How does a small protein hold on to a surface that offers both an exposed strand edge and the flank of a helix? The strand presents backbone groups that can take hydrogen bonds, while the helix mixes alanines and leucines with nearby glutamates. That was the problem posed by this site on an SDR family NAD(P)-dependent oxidoreductase from Actinacidiphila glaucinigra, and a 63-residue minibinder was set against it.

The target sequence: MTRSAALDSAEAGVRVNALVTGLIDTPLWRSAVQAHPEIEDRFLGQIPTGRPGAEEDVAAFAAFLLSDESGFVNGAALAVDGGFTAR

The starting binder: PPPLRVEADGWSAEQDARRRNRLIARDRRGTVVVITLVPGTVTEESLERLAERIVRRLRRRAR

Computed backbone of the complex, before any changes:
């Protein structure tokens, strides 16, 4: 969808990109760890950075992709996951 | 419940009605970022917070 939509929209001068996040530190994640502490090591151990991402990390990158500073980025599917999918 | 939507000054972010772990952000020119978060870690409150952060950052960049 993202790549095909980007190709269709390039004529109009608009860009389409996708972000796929890994585990993000949210109140829901923190509550799950509090209820089941054993899941923390299991999930965080699979992330090369050893920690969940911040909501700010996702928002910052999304805003960058919408800005003119990323004007040559089109049709990308980008992971924001602390290296999880690079393993 | 209806999908989340946040708008300000020609920018918008909205939850995908079919995939509720997905947020679609747009600028006023139609440029799009589709954000897919891990299912089971996402609430409407967390999506609303993310959408507001994106819109706020876009406002700062537009200055």
């Amino acid at each position: 969808m993202t790549r095909s939509a980007a190709l269709d929209s390039a004529e109009a001068g608009v860009r389409v990109n996708a972000l796929v996040t890994g585990l993000i530190d949210t109140p829901l994640w923190r509550s799950a760890v509090q209820a089941h502490p054993e899941i923390e090591d299991r999930f965080l151990g699979q992330i090369p950075t050893g920690r969940p991402g911040a909501e700010e990390d996702v928002a910052a990158f999304a805003a960058f992709l919408l800005s003119d500073e990323s004007g040559f980025v089109n049709g990308a599917a980008l992971a924001v996951d602390g290296g999880f999918t690079a393993r | 419940p209806p999908p989340l939507r946040v708008e300000a000054d020609g920018w918008s972010a909205e939850q995908d009605a079919r995939r509720r772990n997905r947020l679609i952000a747009r600028d006023r020119r139609g440029t799009v970022v589709v954000i897919t978060l891990v299912p089971g870690t996402v609430t409407e409150e967390s999506l609303e917070r993310l959408a507001e952060r994106i819109v706020r950052r876009l406002r700062r960049r537009a200055r």

Every structure and binding effect described here was computed, and none was measured.

At the start, the binder's strand from Val32 to Thr36 paired with the target's backbone at Arg15, Asn17, Leu19 and Thr21. The binder's helix lay along the target's Glu55 to Leu66, with Arg49 and Arg53 pairing with target glutamates at one end and Arg61 reaching the target's Glu69 at the other. Each step made substitutions in the binder and was compared with the parent, the best design up to that point.

We began with Arg26 to Asp, Leu37 to Val and Gly40 to Leu, which the calculation strongly disfavored. Leu37 had rested on the target's Thr21, while the other two only grazed the target. The variant could not be placed with confidence, so its contacts offered no explanation.

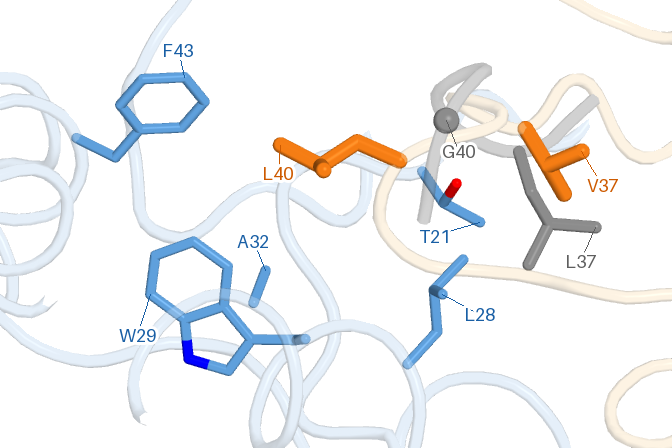
Gly40 to Leu and Leu37 to Val near the target's Thr21, Leu28 and Phe43, with old side chains gray, new ones orange and target residues blue. These views use one predicted model apiece and draw its polar contacts as dashes; the text counts only contacts that most of the models share.

With Arg26 to Gln, Gly40 to Glu and Val42 to Ile, predicted binding was weaker. Glu40 brushed the target's Phe43 in place of Leu28, and Ile42 found no lasting partner. Elsewhere, the binder's Val33 and Arg61 lost their packing on the target's Ala62 and Ala63, respectively, perhaps reflecting a small shift of the whole binder.

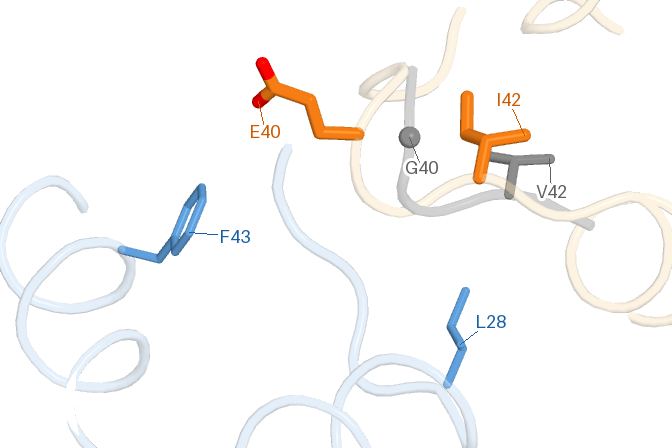
Gly40 to Glu and Val42 to Ile, with the target's Leu28 and Phe43.

Asp27 to Glu, Val34 to Leu and Leu37 to Asp gave a design predicted to bind worse. Leu34 kept the strand pairing and added packing on the target's Ala18, but Asp37 hardly reached Thr21, where leucine had sat. New backbone hydrogen bonds to that threonine evidently did not compensate, and a charge beside the interface may have been costly to desolvate.

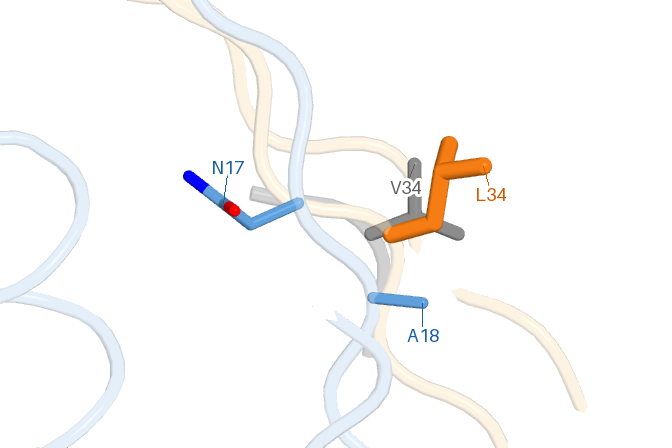
Val34 to Leu beside the target's Asn17 and Ala18.

The next step, Leu37 to Asn with Leu58 to Lys, was disfavored by the calculation. Asn37 only skimmed the target's Val20 and Thr21, and Lys58 kept the target's Leu66 but let go of Ala63. Both substitutions put polar groups where leucines had packed, so either could have been responsible.

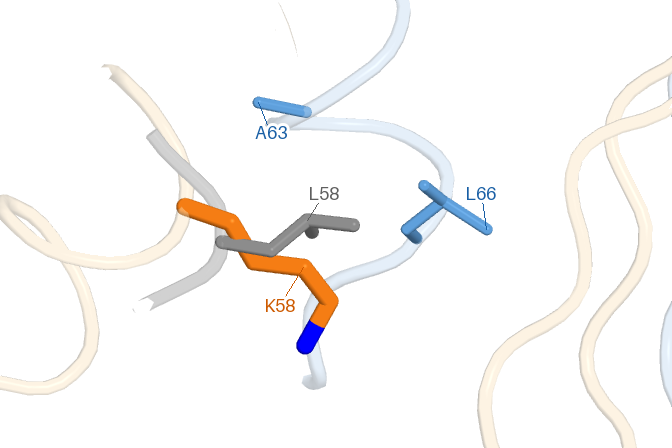
Leu58 to Lys, with the target's Ala63 and Leu66.

Thr41 to Arg, Arg57 to Ala and Arg63 to Gln left predicted binding about the same. Arg57 had lain across the target's Ala59 and Ala60, and alanine gave up most of that contact, suggesting that the long side chain contributed little. The other two positions stayed peripheral, and the parent was kept.

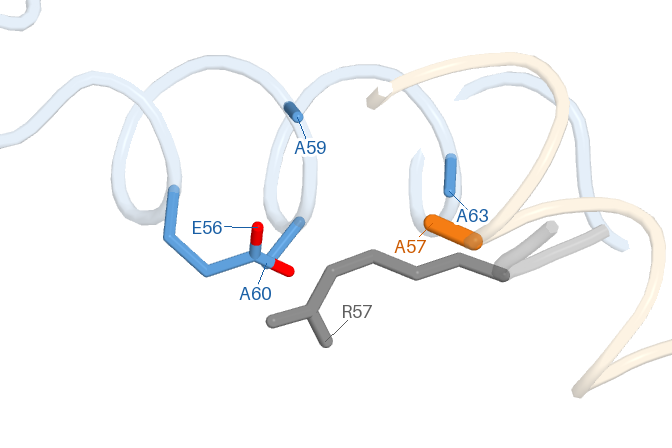
Arg57 to Ala opposite the target's Ala59, Ala60 and Ala63.

A variant carrying Arg22 to Lys, Leu50 to Met and Ile54 to Val was predicted to bind worse. Met50 traded the target's Ala59 for Glu55, the shorter Val54 no longer reached Ala62, and the binder's Arg53 lost its salt bridge to Glu55. Small alanines leave space for the opposing side chains to fill, and this combination probably filled it less well.

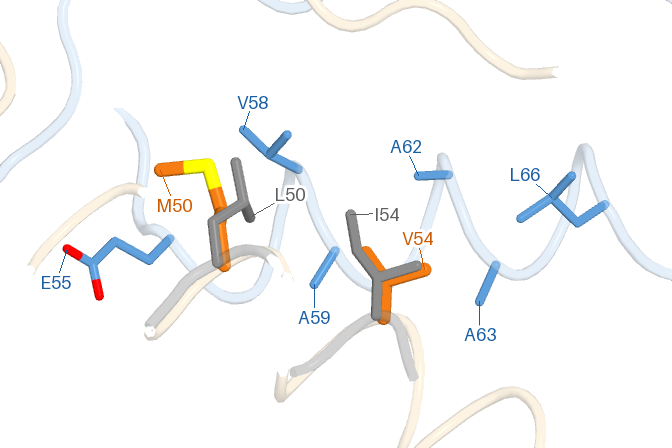
Ile54 to Val and Leu50 to Met against the target's Glu55, Val58, Ala59 and Ala62.

After Val32 to Glu, Val38 to Thr and Arg57 to Leu, predicted binding was essentially unchanged. Glu32 preserved the backbone pairing and the packing on the target's Val16. Thr38 hydrogen-bonded to the target's Thr21 and Gly22, and Leu57 extended its packing to Ala63. The extra contacts brought no net gain, and the parent stayed.

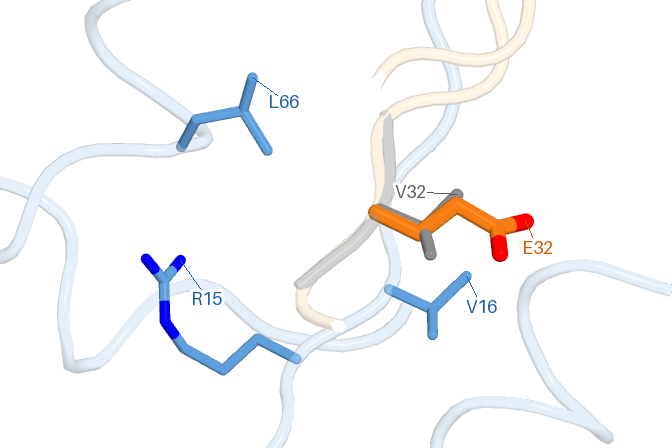
Val32 to Glu beside the target's Arg15 and Val16.

Val32 to Tyr with Arg53 to Val weakened predicted binding. Tyr32 made the same contacts as valine, whereas Val53 could not form arginine's salt bridges to the target's Glu55 and Glu56. Losing a positive charge opposite that acidic patch was the likelier cause, though the substitutions were not separated.

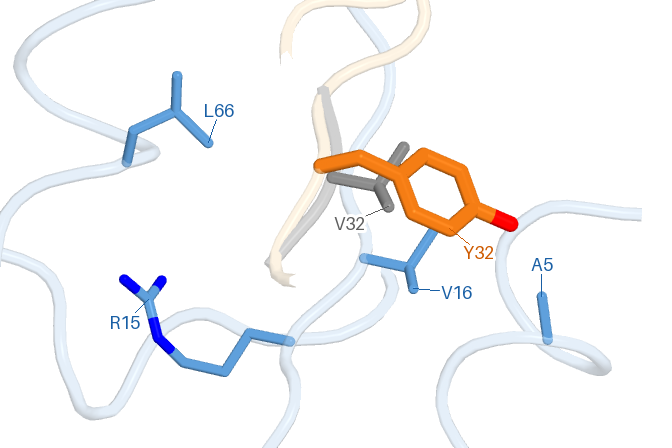
Val32 to Tyr, with the target's Arg15 and Val16.

Val33 to Pro and Val42 to Leu produced a design predicted to bind far worse. No reliable placement emerged. Val33 had pointed into a hydrophobic patch formed by the target's Leu19, Ala62, Leu65 and Leu66. Proline lacks an amide hydrogen and fits poorly within a strand, so it plausibly distorted the segment that paired with the target.

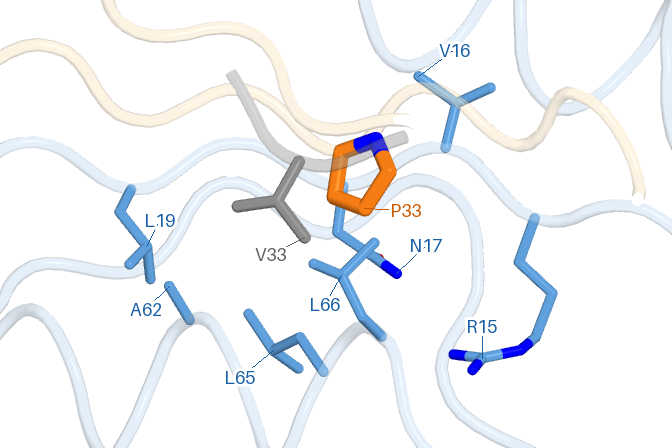
Val33 to Pro, laid onto the parent's pose, among the target's Leu19, Ala62, Leu65 and Leu66.

The calculation disfavored Leu37 to Glu, Leu50 to Ile and Arg53 to Pro. Glu37 made only glancing contact with the target's Val20 and Thr21, and Ile50 exchanged Ala59 for Glu55. Pro53 gave up the salt bridges to the target's Glu55 and Glu56 and may also have kinked the binder's helix.

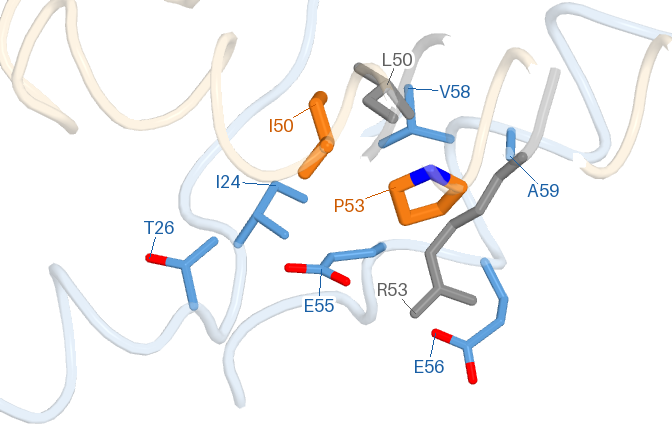
Leu50 to Ile and Arg53 to Pro facing the target's Glu55, Glu56, Val58 and Ala59.

With Val33 to Leu, Val38 to Pro and Ser46 to Glu, predicted binding was stronger. Leu33 kept valine's hydrophobic partners and also reached the target's Asn17 and Ala18, apparently filling the space between strand and helix more fully. Pro38, in a loop where proline is more easily accommodated, lay on the target's Thr21 as well as Gly22, while the binder's Leu37 left Thr21.

Ser46 had scarcely met the target, but Glu46 stretched along the target's Thr26, Pro27 and Leu28, hydrogen-bonding to Thr26 and to the backbone of Leu28. A carboxylate is a good acceptor for such hydroxyl and amide donors. The gain could not be assigned to one substitution, and all three were carried into the new parent.

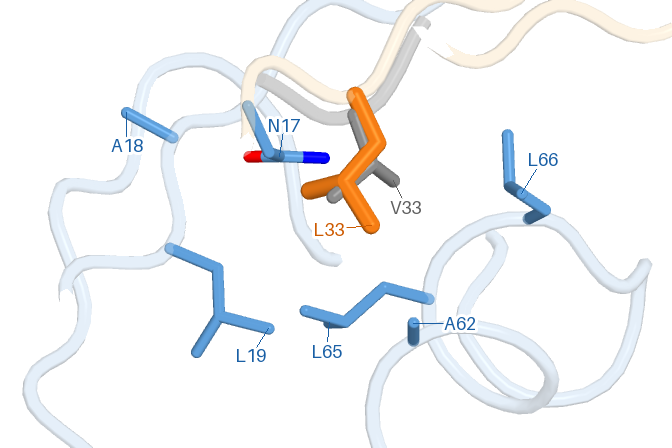
Val33 to Leu among the target's Asn17, Ala18, Leu19, Ala62, Leu65 and Leu66.

Val34 to Tyr, Glu46 to Tyr and Arg61 to Gln were together predicted to bind worse than this parent. Tyr34 added packing on the target's Val16 and Ala18. However, Tyr46 lost the hydrogen bonds to the target's Thr26 and Leu28, and Gln61 lost both the hydrogen bond to Ser67 and the salt bridge to Glu69. Added aromatic surface seemed a poor exchange for those polar interactions.

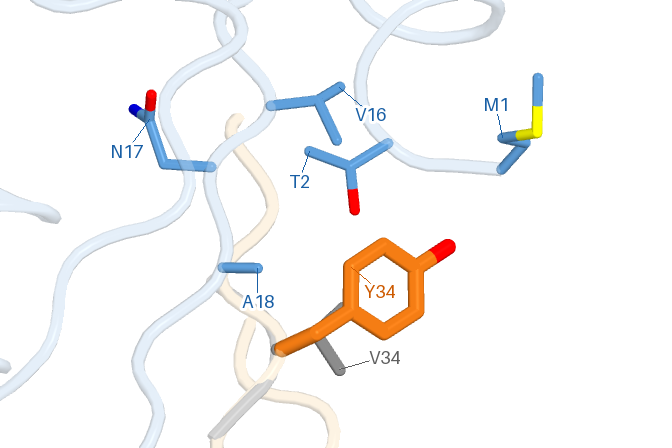
Val34 to Tyr over the target's Val16, Asn17 and Ala18.

Predicted binding was weaker with Pro38 to Arg, Arg53 to Gln and Arg61 to Lys. Arg38 left the target's Thr21 and Gly22 for Phe43, and Gln53 offered a hydrogen bond to Glu55 in place of salt bridges. Lys61 still paired with the target's Glu69 but lost the Phe64 contact and the Ser67 hydrogen bond. Every replacement of Arg53 so far had accompanied a decline, though never on its own.

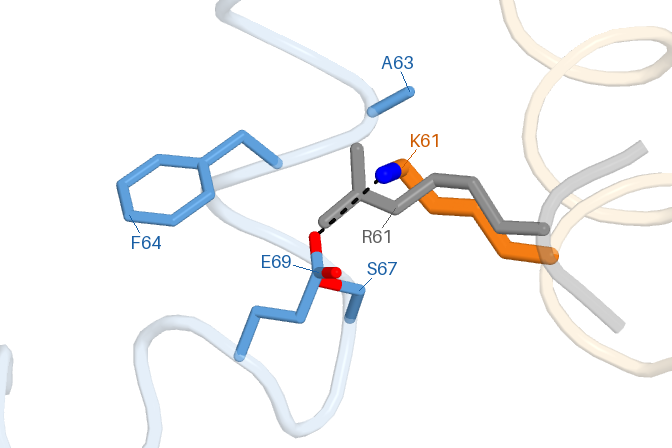
Arg61 to Lys, with the target's Ala63, Phe64, Ser67 and Glu69.

Asp27 to Ser with Arg61 to His made little difference to predicted binding. Ser27 settled against the target's Leu66, and His61 packed on Ala63 and Ser67 without the salt bridge to Glu69. That bridge thus appeared dispensable, unless the serine offset its loss. The parent was retained.

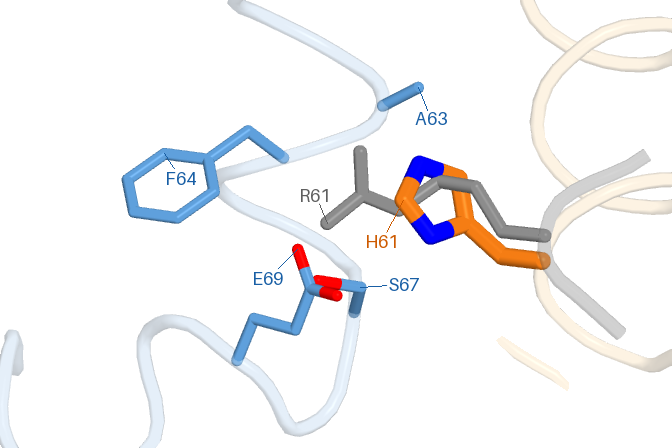
Arg61 to His, with the target's Ala63, Phe64, Ser67 and Glu69.

For Ala25 to Glu and Leu58 to Phe, predicted binding was much weaker. Glu25 lost alanine's light touch on the target's Leu66, and Phe58, like lysine before it, held Leu66 but not Ala63. The binder's Pro38 and Leu50 also lost packing. A rigid ring may have fitted badly between the helices, or the new charge may have disturbed the binder, since the contact changes alone were modest for so large a drop.

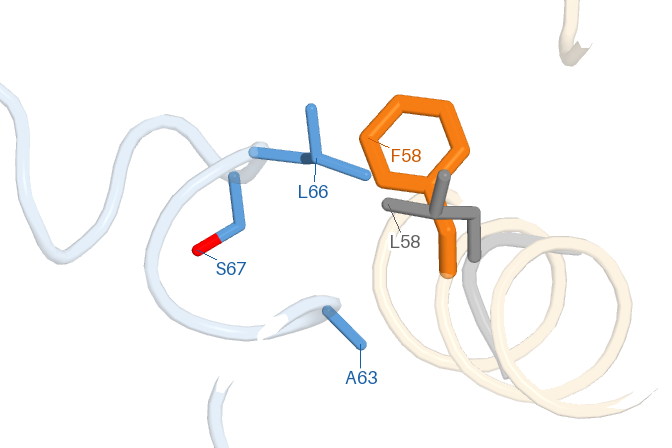
Leu58 to Phe near the target's Ala63, Leu66 and Ser67.

The pairing of Thr31 to Asp with Leu58 to Met was favored by the calculation. Thr31 had packed against the target's Arg15, and Asp31 added a salt bridge to it and a hydrogen bond to its backbone. Met58 kept both the target's Ala63 and Leu66, as might suit a flexible, nonpolar chain. The charge pair was the more visible gain, but neither substitution was tested alone, and both passed into the new parent.

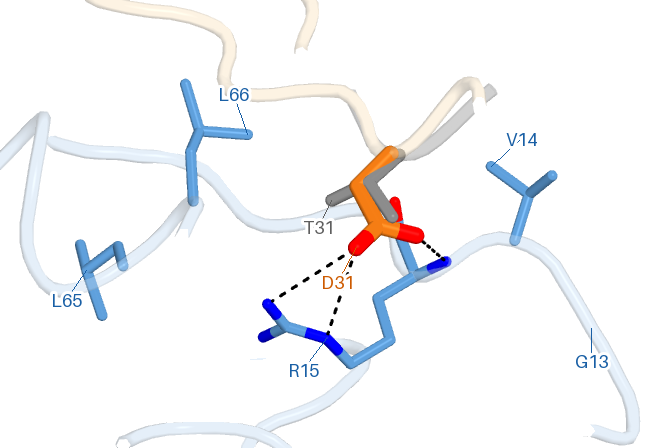
Thr31 to Asp beside the target's Val14 and Arg15.

Ala25 to Val, Gly40 to Phe and Thr41 to Gln were strongly disfavored by the calculation. Val25 packed on the target's Leu66 and Gln41 on Ile24, while Phe40 merely grazed Leu28. The binder's Arg29 also came close to the like-charged Arg15 of the target. The contacts did not explain the size of the loss, but every replacement of Gly40 had come in a losing design, hinting that the loop needed glycine's backbone freedom.

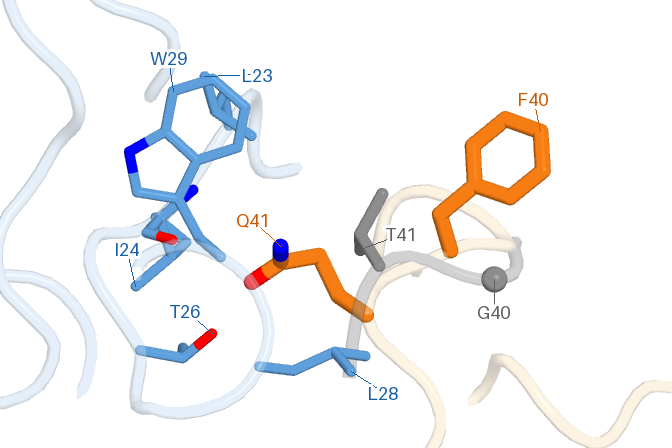
Thr41 to Gln and Gly40 to Phe near the target's Ile24, Thr26 and Leu28.

Ala25 to Val, Val34 to Ala and Arg60 to Glu were predicted to bind about as well as the parent, which was kept. Ala34 maintained the backbone bonds to the target's Asn17 and Leu19, and Glu60 had no lasting contact. Val25 again packed on the target's Leu66, and the binder's Arg29 again approached Arg15. That pointed to the loop substitutions as the probable cause of the previous step's loss.

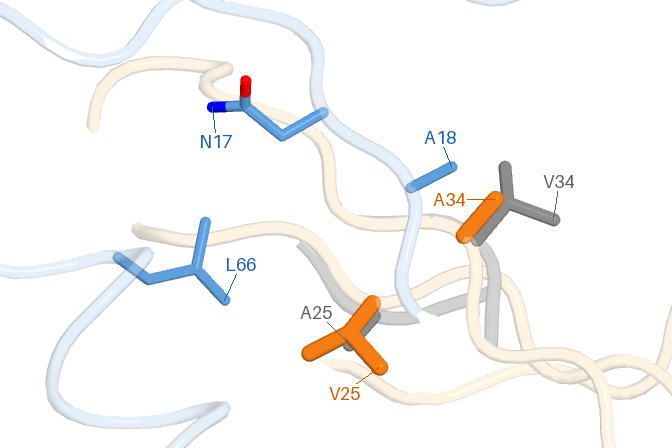
Val34 to Ala and Ala25 to Val, with the target's Asn17, Ala18 and Leu66.

The best design overall therefore carried Thr31 to Asp, Val33 to Leu, Val38 to Pro, Ser46 to Glu and Leu58 to Met. It was predicted to bind far better than the start, with a confidently modelled interface.

Its sequence: PPPLRVEADGWSAEQDARRRNRLIARDRRGDVLVITLPPGTVTEEELERLAERIVRRMRRRAR

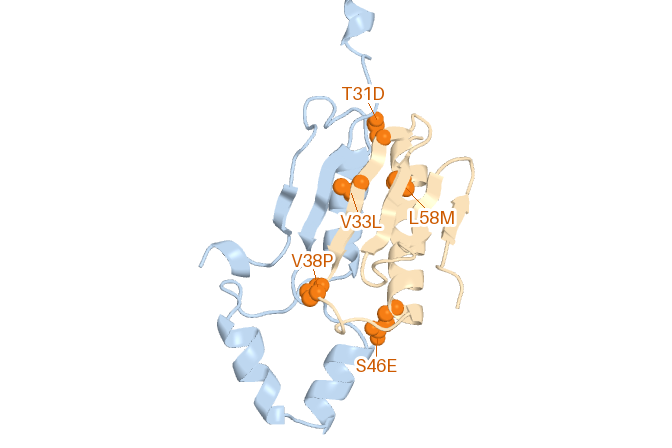
The whole final complex, with the target pale blue, the binder pale orange and the side chains that differ from the start as orange spheres.

What, then, did this target want? The predictions favored an unbroken binder strand from position 32 to 36, paired with the target's edge from Arg15 to Thr21. They favored leucine at binder position 33 between the target's strand and helix, with aliphatic side chains at 50, 54 and 58 covering the target's Val58, Ala59, Ala62, Ala63 and Leu66. Around this core they favored matched polar groups: the binder's Asp31 at the target's Arg15, Glu46 at the Thr26 to Leu28 segment, and Arg53 at Glu55 and Glu56. The binder's Pro38 sat well over the target's Thr21 and Gly22, while binder positions 32, 34, 57 and 61 each tolerated some change.

The disfavored designs suggested avoiding proline inside the binder's strand or helix, lysine or phenylalanine at 58, polar side chains at 37, and the loss of Gly40 or Arg53. Because substitutions always came in groups, each of these preferences remained an inference from the predictions.